The target is an acid phosphatase from Muribaculaceae.

Target sequence: MKLRLVMLDTSPLISKYRKDSEKYPDAVLQDDNRQLAWLDSVLTVAKEKWVLVVGHHPIYAETNKSNSERNDMQKRVDTLLRKHKNVDMYLCGHIHNFQHIRMTGSSIDYVVNSSASLSRPVKTTEGTKFCSPEAGFSLITADNNNLILHMINAKGKVIYTIKRNDETKNKTEMI

Starting binder sequence: EEEITVRVTVTPDLDDDDALGIAFVQLDGNEIIAAFDLPKDVTEEDIVKYEDNDDGRRLYLFLPDTGEEIVVDLDDILNQ

Predicted structure:
């Protein structure tokens, strides 16, 4: 098995949902600290060459949405991802445009996946390597040599590619 | 294994927004993941279709919001 896919339930990790248990009762039913401990354990024992972590909410993104969600994700999730040297990518949605971001001090490719049917404007922000307002989806392939993500637009055309191999794995983004 | 396995997993969202769907496709010993946003009420079987014929191997992703399909030439992606 070459690829470990780690699926998060990110809404319970976001304080705005936990603080409003009448509107979001499912947020408090899940033990958010237990999920974080589980994530830490899974990343510690993962033996696969490639590790992809997936959640609905972004860690880094250019967006008009409030910073509070991303601040929670950075504090609670990104700290665990960066602690473990085996995480290759974090993939999310929520924003409805394509973004590829790398941050100083991290070896992780942070990817915002677009909506298949919607298109929202986007501009560059700190760390942006690529962005596009186009609708589409991401196609990821993994073998012994490469982990590859293709951003594919609604016409089925590849508009951007991220490739990780033995030489680029664990390279930390520098200032 | 040459048999196609398509499984779709979603990440939940507590708001009324879409869910992020992850289709896992295993083809020719490769692990392939398609990641796309889904409306909440979309089923796995409505989204992803695979075709293998004389014209090649194609993945079809049905867009439930518009009723359109995205067609992906897998031979271009897997063999390039």
């Amino acid at each position: 098995m070459k690829l470990r896919l780690v699926m998060l339930d990110t809404s319970p990790l976001i304080s705005k949902y936990r603080k409003d248990s009448e509107k979001y009762p499912d947020a408090v039913l899940q033990d958010d600290n237990r999920q974080l401990a589980w994530l830490d354990s899974v990343l510690t024992v993962a033996k696969e060459k490639w590790v992809l972590v997936v959640g609905h909410h972004p860690i880094y993104a250019e967006t008009n949405k409030s910073n509070s969600e991303r601040n929670d994700m950075q504090k609670r999730v990104d700290t665990l991802l960066r602690k473990h040297k085996n995480v290759d990518m974090y993939l999310c949605g929520h924003i409805h445009n394509f973004q590829h971001i790398r941050m100083t001090g991290s070896s992780i490719d942070y990817v915002v996946n677009s909506s298949a049917s919607l298109s929202r404007p986007v501009k560059t922000t700190e760390g942006t390597k690529f962005c596009s307002p186009e609708a589409g989806f991401s196609l990821i392939t993994a073998d012994n040599n490469n982990l590859i993500l293709h951003m594919i637009n609604a016409k089925g055309k590849v508009i951007y590619t991220i490739k990780r191999n033995d030489e680029t794995k664990n390279k930390t983004e520098m200032i | 294994e040459e048999e196609i396995t398509v499984r779709v997993t979603v990440t939940p969202d507590l708001d009324d927004d879409d869910a992020l769907g992850i289709a896992f496709v295993q083809l020719d010993g490769n692990e392939i993941i398609a990641a796309f946003d889904l409306p909440k009420d979309v089923t796995e079987e409505d989204i992803v279709k695979y075709e293998d014929n004389d014209d090649g191997r194609r993945l079809y992703l049905f867009l439930p919001d518009t009723g359109e399909e995205i067609v992906v030439d897998l031979d271009d992606i897997l063999n390039q």

All structures and binding outcomes here are computed; none has been measured.

## Design 1: positions 12 and 13

The binder first receives p.Pro12Lys/p.Asp13Glu, in a loop where Pro12 grazes target Asp9, Ser11 and His56, and Asp13 hydrogen-bonds to that histidine. The pair is predicted to be tolerated, without gain, so the starting binder remains the incumbent. Glu13 keeps the hydrogen bond and Lys12 forms a salt bridge with target Asp26, which may add little because water competes for both charges.

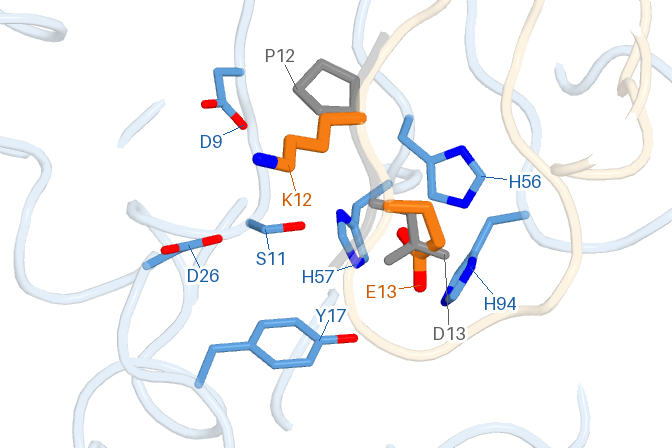
The p.Pro12Lys/p.Asp13Glu site with target Asp26 and His56, showing old side chains in gray, new ones in orange and target residues in blue. Throughout, dashed lines are the polar contacts of just the one model drawn; the text goes by what most predictions agree on, which may be fewer bonds.

## Design 2: positions 15 and 61

Next comes p.Asp15Tyr/p.Leu61Pro. The binder's loop residue Asp15 hydrogen-bonds to target Tyr17 and Tyr24, while Leu61, on strand 5, rests against target Phe137. These mutations are expected to reduce affinity and are dropped. The binder cannot be placed reliably, so its new contacts are unknown, though proline lacks an amide hydrogen and could disrupt the strand.

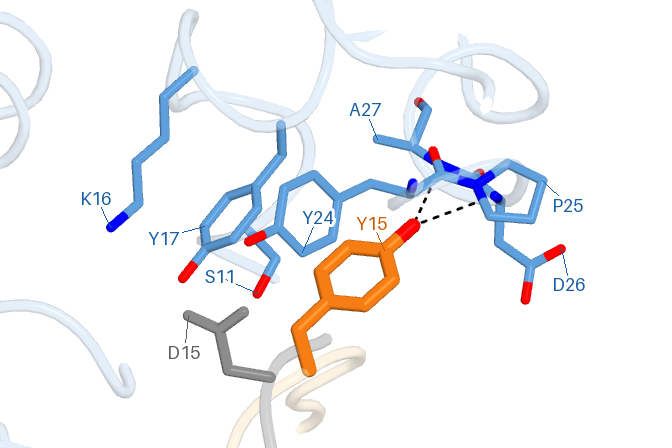
The p.Asp15Tyr mutation beside target Tyr17 and Tyr24.

## Design 3: positions 66 and 70

In p.Thr66Asn/p.Ile70Leu, the binder exchanges a loop threonine that skims target Ser117 and a strand 6 isoleucine lying against target Phe137 and Ala154. The result is predicted to be damaging, and the incumbent stays. No dependable model of the complex emerges, leaving the cost of these modest changes unexplained.

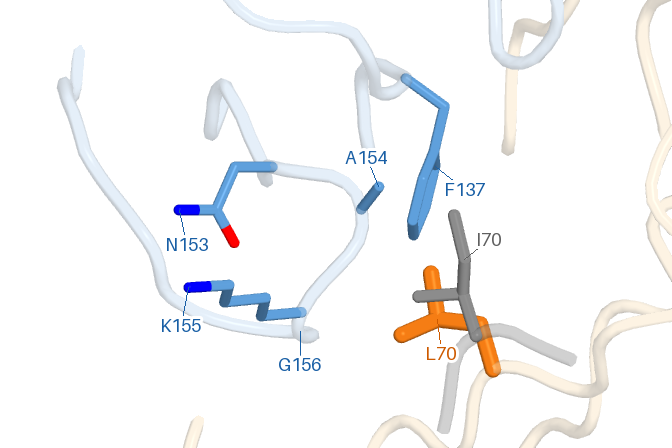
The p.Ile70Leu mutation with target Phe137 and Ala154.

## Design 4: positions 37 and 65

Two binder aspartates become hydrophobic in p.Asp37Met/p.Asp65Leu. Asp37, on strand 3, contacts target Ser115, and loop residue Asp65 hydrogen-bonds to target Ser117. Both together are predicted to be tolerated, leaving the incumbent in place. Met37 additionally reaches target Gly93, while Leu65 still touches Ser117 without the hydrogen bond. Apparently neither carboxylate is essential.

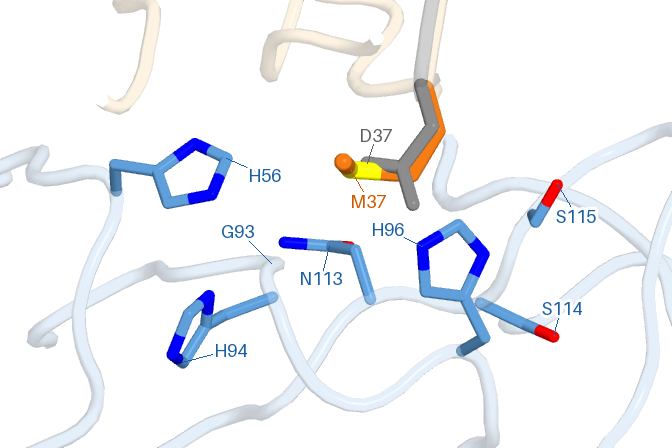
The p.Asp37Met mutation with target Gly93 and Ser115.

## Design 5: positions 14 and 37

With p.Leu14Phe/p.Asp37Lys, the binder enlarges a loop leucine nestled among target Ser11, Tyr17, Tyr24 and Ala27, and reverses its charge beside target Ser115. This is expected to reduce affinity, and neither mutation is kept. The binding geometry is too uncertain to interpret; crowding by the ring and the added positive charge are both possible causes.

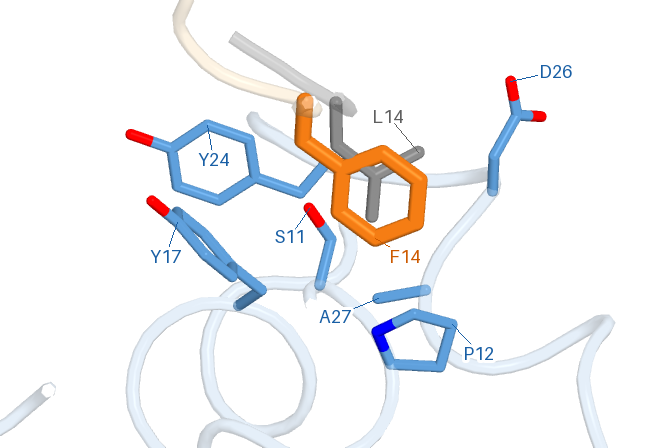
The p.Leu14Phe mutation among target Ser11, Tyr17, Tyr24 and Ala27.

## Design 6: positions 37 and 77

The pair p.Asp37Ser/p.Ile77Phe alters the binder's aspartate next to target Ser115 and a loop isoleucine touching target Leu139 and His150. It is predicted to be advantageous and becomes the incumbent. Ser37 stays against Ser115, while Phe77 keeps the isoleucine's partners and extends to target Ile152 and Val158. Fuller coverage of this largely hydrophobic patch is a plausible reason, although the serine may contribute.

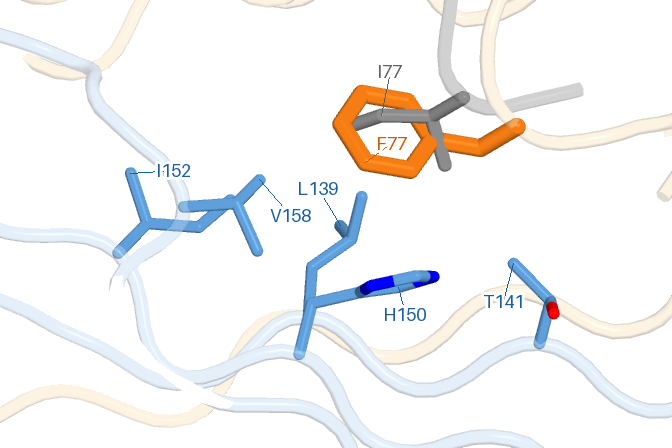
The p.Ile77Phe mutation with target Leu139, His150, Ile152 and Val158.

## Design 7: positions 30 and 37

Both mutations in p.Asn30Asp/p.Ser37Gln fall on binder strand 3, where Asn30 brushes target Ala142 and Asp143, and Ser37 meets target Ser115. The design is predicted to be damaging and is set aside. Gln37 adds contact with target Gly93 and a hydrogen bond to the backbone of target His94, but Asp30 has no persistent partner. Repulsion from Asp143 might outweigh those gains.

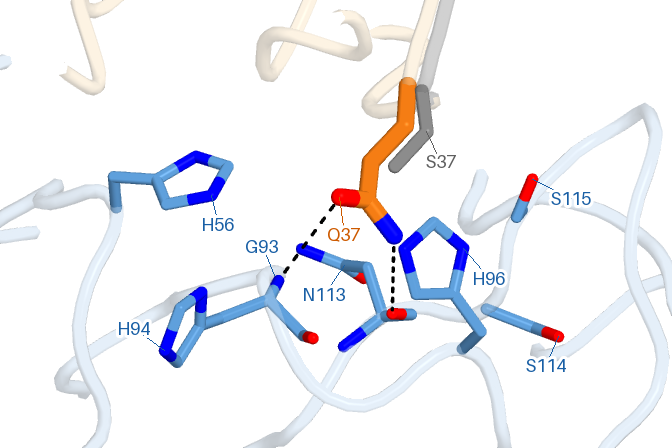
The p.Ser37Gln mutation near target Gly93, His94 and Ser115.

## Design 8: positions 22 and 63

Here the binder takes p.Ile22Leu/p.Leu63Phe. Ile22, on strand 2, sits against target Met7 and Val54, and Leu63, on strand 5, against target Ala116 and Ala154. The combination is expected to enhance affinity greatly, making it the new incumbent. Leu22 adds target Leu5, Phe63 adds target Gly136 and Phe137, and binder Val8 and Val10 replace Thr9 against Met7. The small target side chains around Phe63 probably leave room for a broad ring, but the two mutations cannot be credited separately.

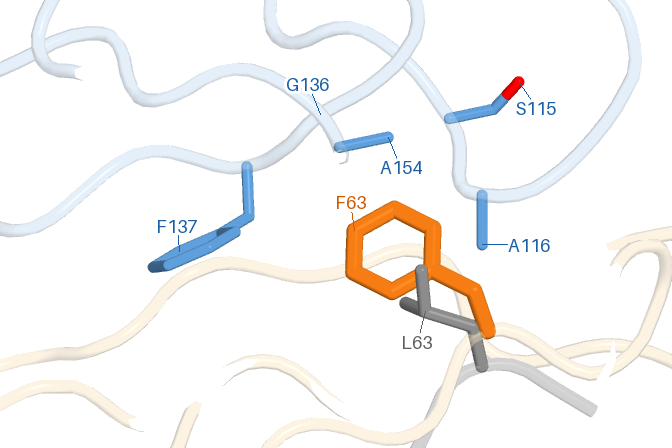
The p.Leu63Phe mutation with target Ala116, Gly136, Phe137 and Ala154.

## Design 9: positions 59 and 63

Binder strand 5 now carries p.Leu59His/p.Phe63Pro. Leu59 has only glancing contact with target Leu139, whereas Phe63 covers target Ala116, Gly136, Phe137 and Ala154. The change is predicted to be severely damaging, so the incumbent stands. Neither new residue holds a contact with the target, and binder Val8 and Val10 lose their packing. Removing the ring and distorting the strand with proline are both likely costs.

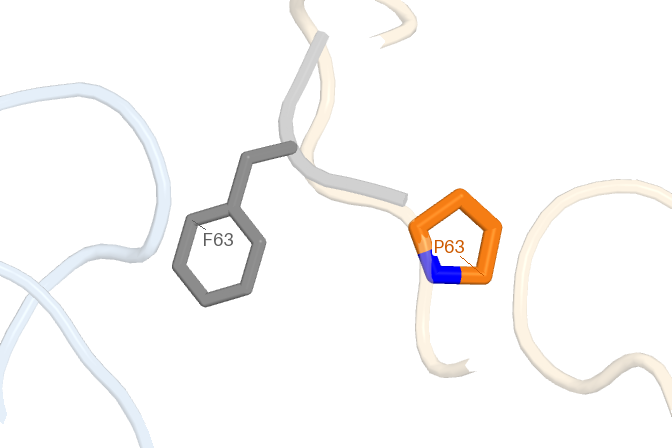
The p.Phe63Pro site, with the previous binder superposed on the new pose and no target residues drawn.

## Design 10: positions 10 and 37

In p.Val10Ser/p.Ser37Leu, the binder replaces a loop valine touching target Met7, Val54, Gly55 and His56, along with the serine beside target Ser115. This is expected to reduce affinity sharply and is discarded. Ser10 scarcely reaches Met7. Leu37 lies against target Leu91 and Ile140 and makes the backbone hydrogen bonds to target Asn113 and Ser138 that binder Ala35 makes in the starting complex. That suggests strand 3 slips out of register, compounding the loss of hydrophobic contact at position 10.

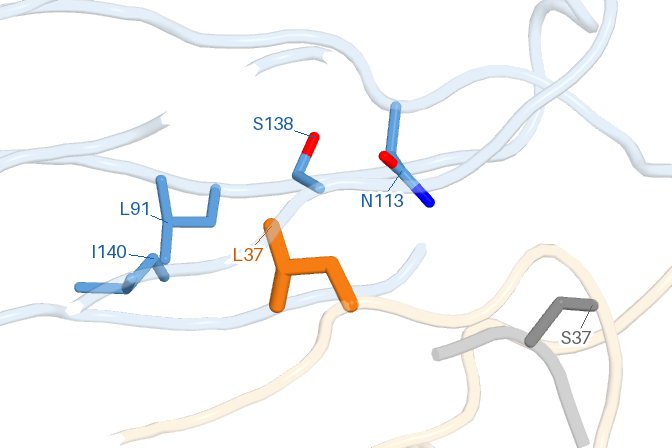
The p.Ser37Leu mutation with target Leu91, Asn113, Ser138 and Ile140, the previous binder superposed on the new pose.

## Design 11: positions 20 and 32

Two rings enter the binder with p.Leu20Phe/p.Ile32Phe. Leu20, on strand 2, contacts target Cys92 and Asn113; Ile32, on strand 3, contacts target Leu139 and Thr141. The pair is predicted to be damaging and is not retained. Phe32 finds no new partners, and although Phe20 gains target Val54, Leu91 and Gly93, binder Val8 and Val10 come away from target Met7. The extra bulk may displace neighboring packing.

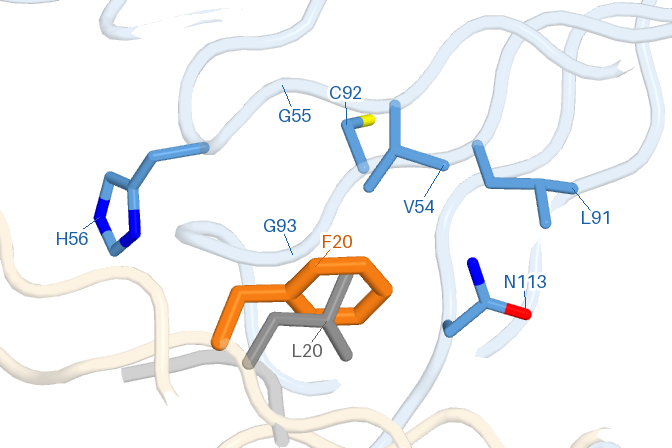
The p.Leu20Phe mutation with target Val54, Leu91, Cys92 and Asn113.

## Design 12: positions 11 and 77

The mutations p.Thr11Leu/p.Phe77Tyr affect two binder loops, with Thr11 against target Asp9 and Phe77 against target Leu139, His150 and Val158. They are expected to reduce affinity, and the incumbent is unchanged. Tyr77 preserves the ring's contacts and also touches target Ile152. Leu11 turns to target Val54 and hydrogen-bonds through its backbone to target His56, while binder Val8 and Val10 lose contacts. Either this rearrangement or an awkwardly placed tyrosine hydroxyl could be responsible.

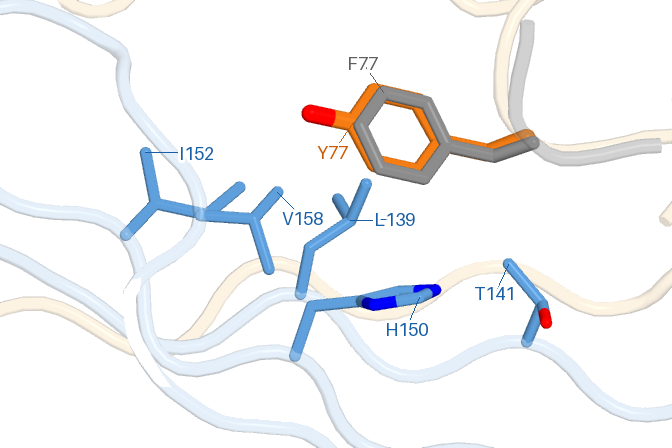
The p.Phe77Tyr mutation beside target Leu139, His150, Ile152 and Val158.

## Design 13: positions 34 and 63

The binder next receives p.Ala34Pro/p.Phe63Asn. Ala34, on strand 3, lightly touches target Ser138 and Leu139, and Phe63 spans target Ala116, Gly136, Phe137 and Ala154. The design is predicted to be highly damaging and is dropped. With no trustworthy pose, the explanation rests on chemistry: proline could disturb strand 3's backbone pairing with the target, and asparagine offers little of the ring's nonpolar surface.

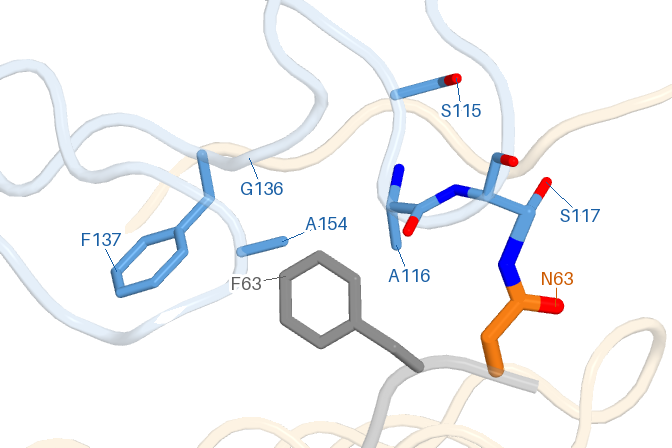
The p.Phe63Asn mutation with target Ala116, Gly136, Phe137 and Ala154.

## Design 14: positions 61 and 70

Two binder side chains shorten in p.Leu61Val/p.Ile70Val. Leu61, on strand 5, touches target Phe137, and Ile70, on strand 6, touches target Ala154, Lys155 and Gly156. The pair is predicted to be advantageous and takes over as incumbent. Both valines contact Phe137, Val70 retains Ala154 and Gly156, and binder Glu68 gains a salt bridge with Lys155. Valine suits β-strands, and the smaller side chains may let the sheet settle more comfortably around the target's ring.

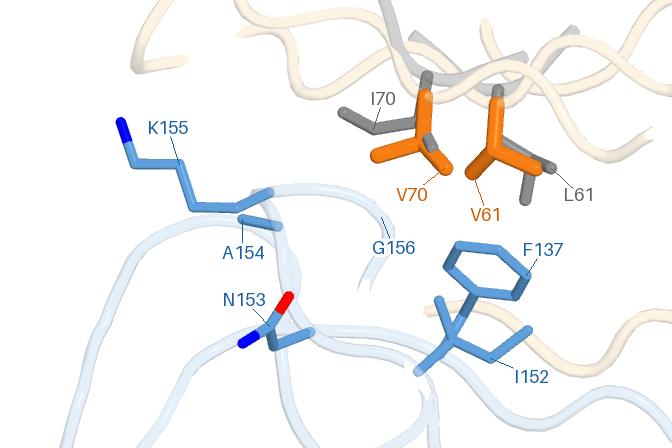
The p.Leu61Val/p.Ile70Val mutations with target Phe137, Ala154, Lys155 and Gly156.

## Design 15: positions 11 and 12

In p.Thr11Leu/p.Pro12Ser, both original binder loop residues graze target His56, and Pro12 also skims target Ser11. The mutations are expected to reduce affinity substantially, so the incumbent holds. Leu11 lodges against target Met7 and Val54, Ser12 remains peripheral, and binder Leu20 and Ser37 lose target Asn113 and Ala116, respectively. As in design 12, leucine may pull the loop into a less favorable position, and losing proline could loosen it further.

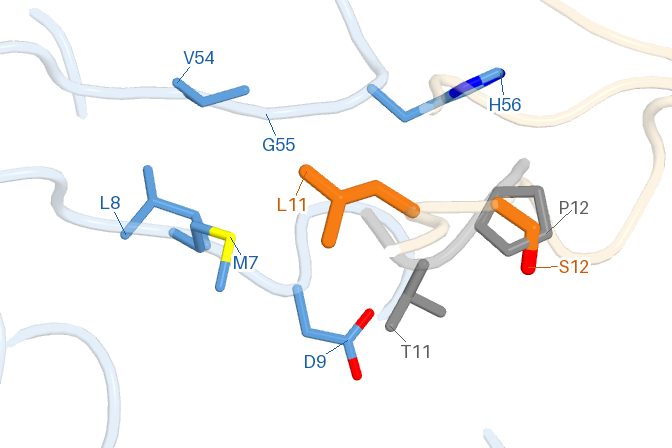
The p.Thr11Leu/p.Pro12Ser mutations near target Met7, Val54 and His56.

## What the predictions favor

The best binder is design 14, carrying p.Ile22Leu/p.Asp37Ser/p.Leu61Val/p.Leu63Phe/p.Ile70Val/p.Ile77Phe. Its interface is confidently modelled, and together these mutations are expected to enhance affinity greatly over the start.

Final binder sequence: EEEITVRVTVTPDLDDDDALGLAFVQLDGNEIIAAFSLPKDVTEEDIVKYEDNDDGRRLYVFFPDTGEEVVVDLDDFLNQ

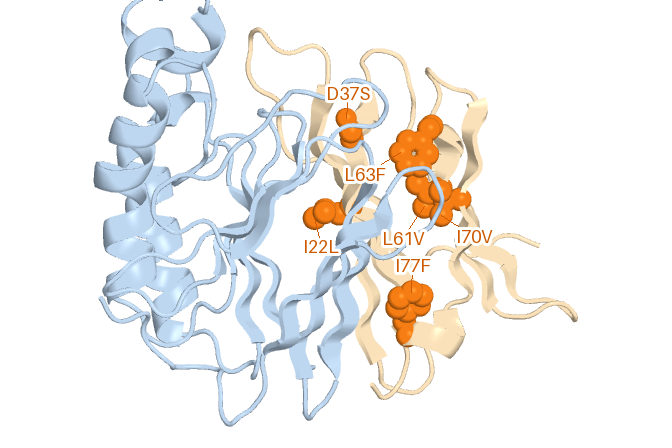
The whole final complex, with the target pale blue, the binder pale orange and side chains that differ from the start as orange spheres.

The predictions favor a binder whose strand 3 pairs with the target backbone, through Glu31, Ile33 and Ala35 opposite target Ala142, Ile140 and Ser138. Hydrophobic side chains flank this pairing. Binder Leu20 meets target Cys92, Leu22 meets target Leu5, Met7 and Val54, and Phe77 covers target Leu139, His150 and Val158. Around target Phe137, the preferred combination is phenylalanine at binder position 63 with compact valines at 61 and 70.

At the edges, binder Leu14 and Asp15 engage target Tyr24, and Glu68 pairs with target Lys155. Binder position 37 carries serine, though methionine also appears acceptable. Since all mutations come in pairs, these individual preferences remain inferences.

The predictions disfavor designs that put proline in the binder's strands, replace Phe63 with proline or a small polar residue, add rings at 14 or at 20 and 32, or rework the first loop with Ser10 or Leu11. Added hydrophobic contact appears most useful where it fits the target's surface and leaves the strand pairing intact.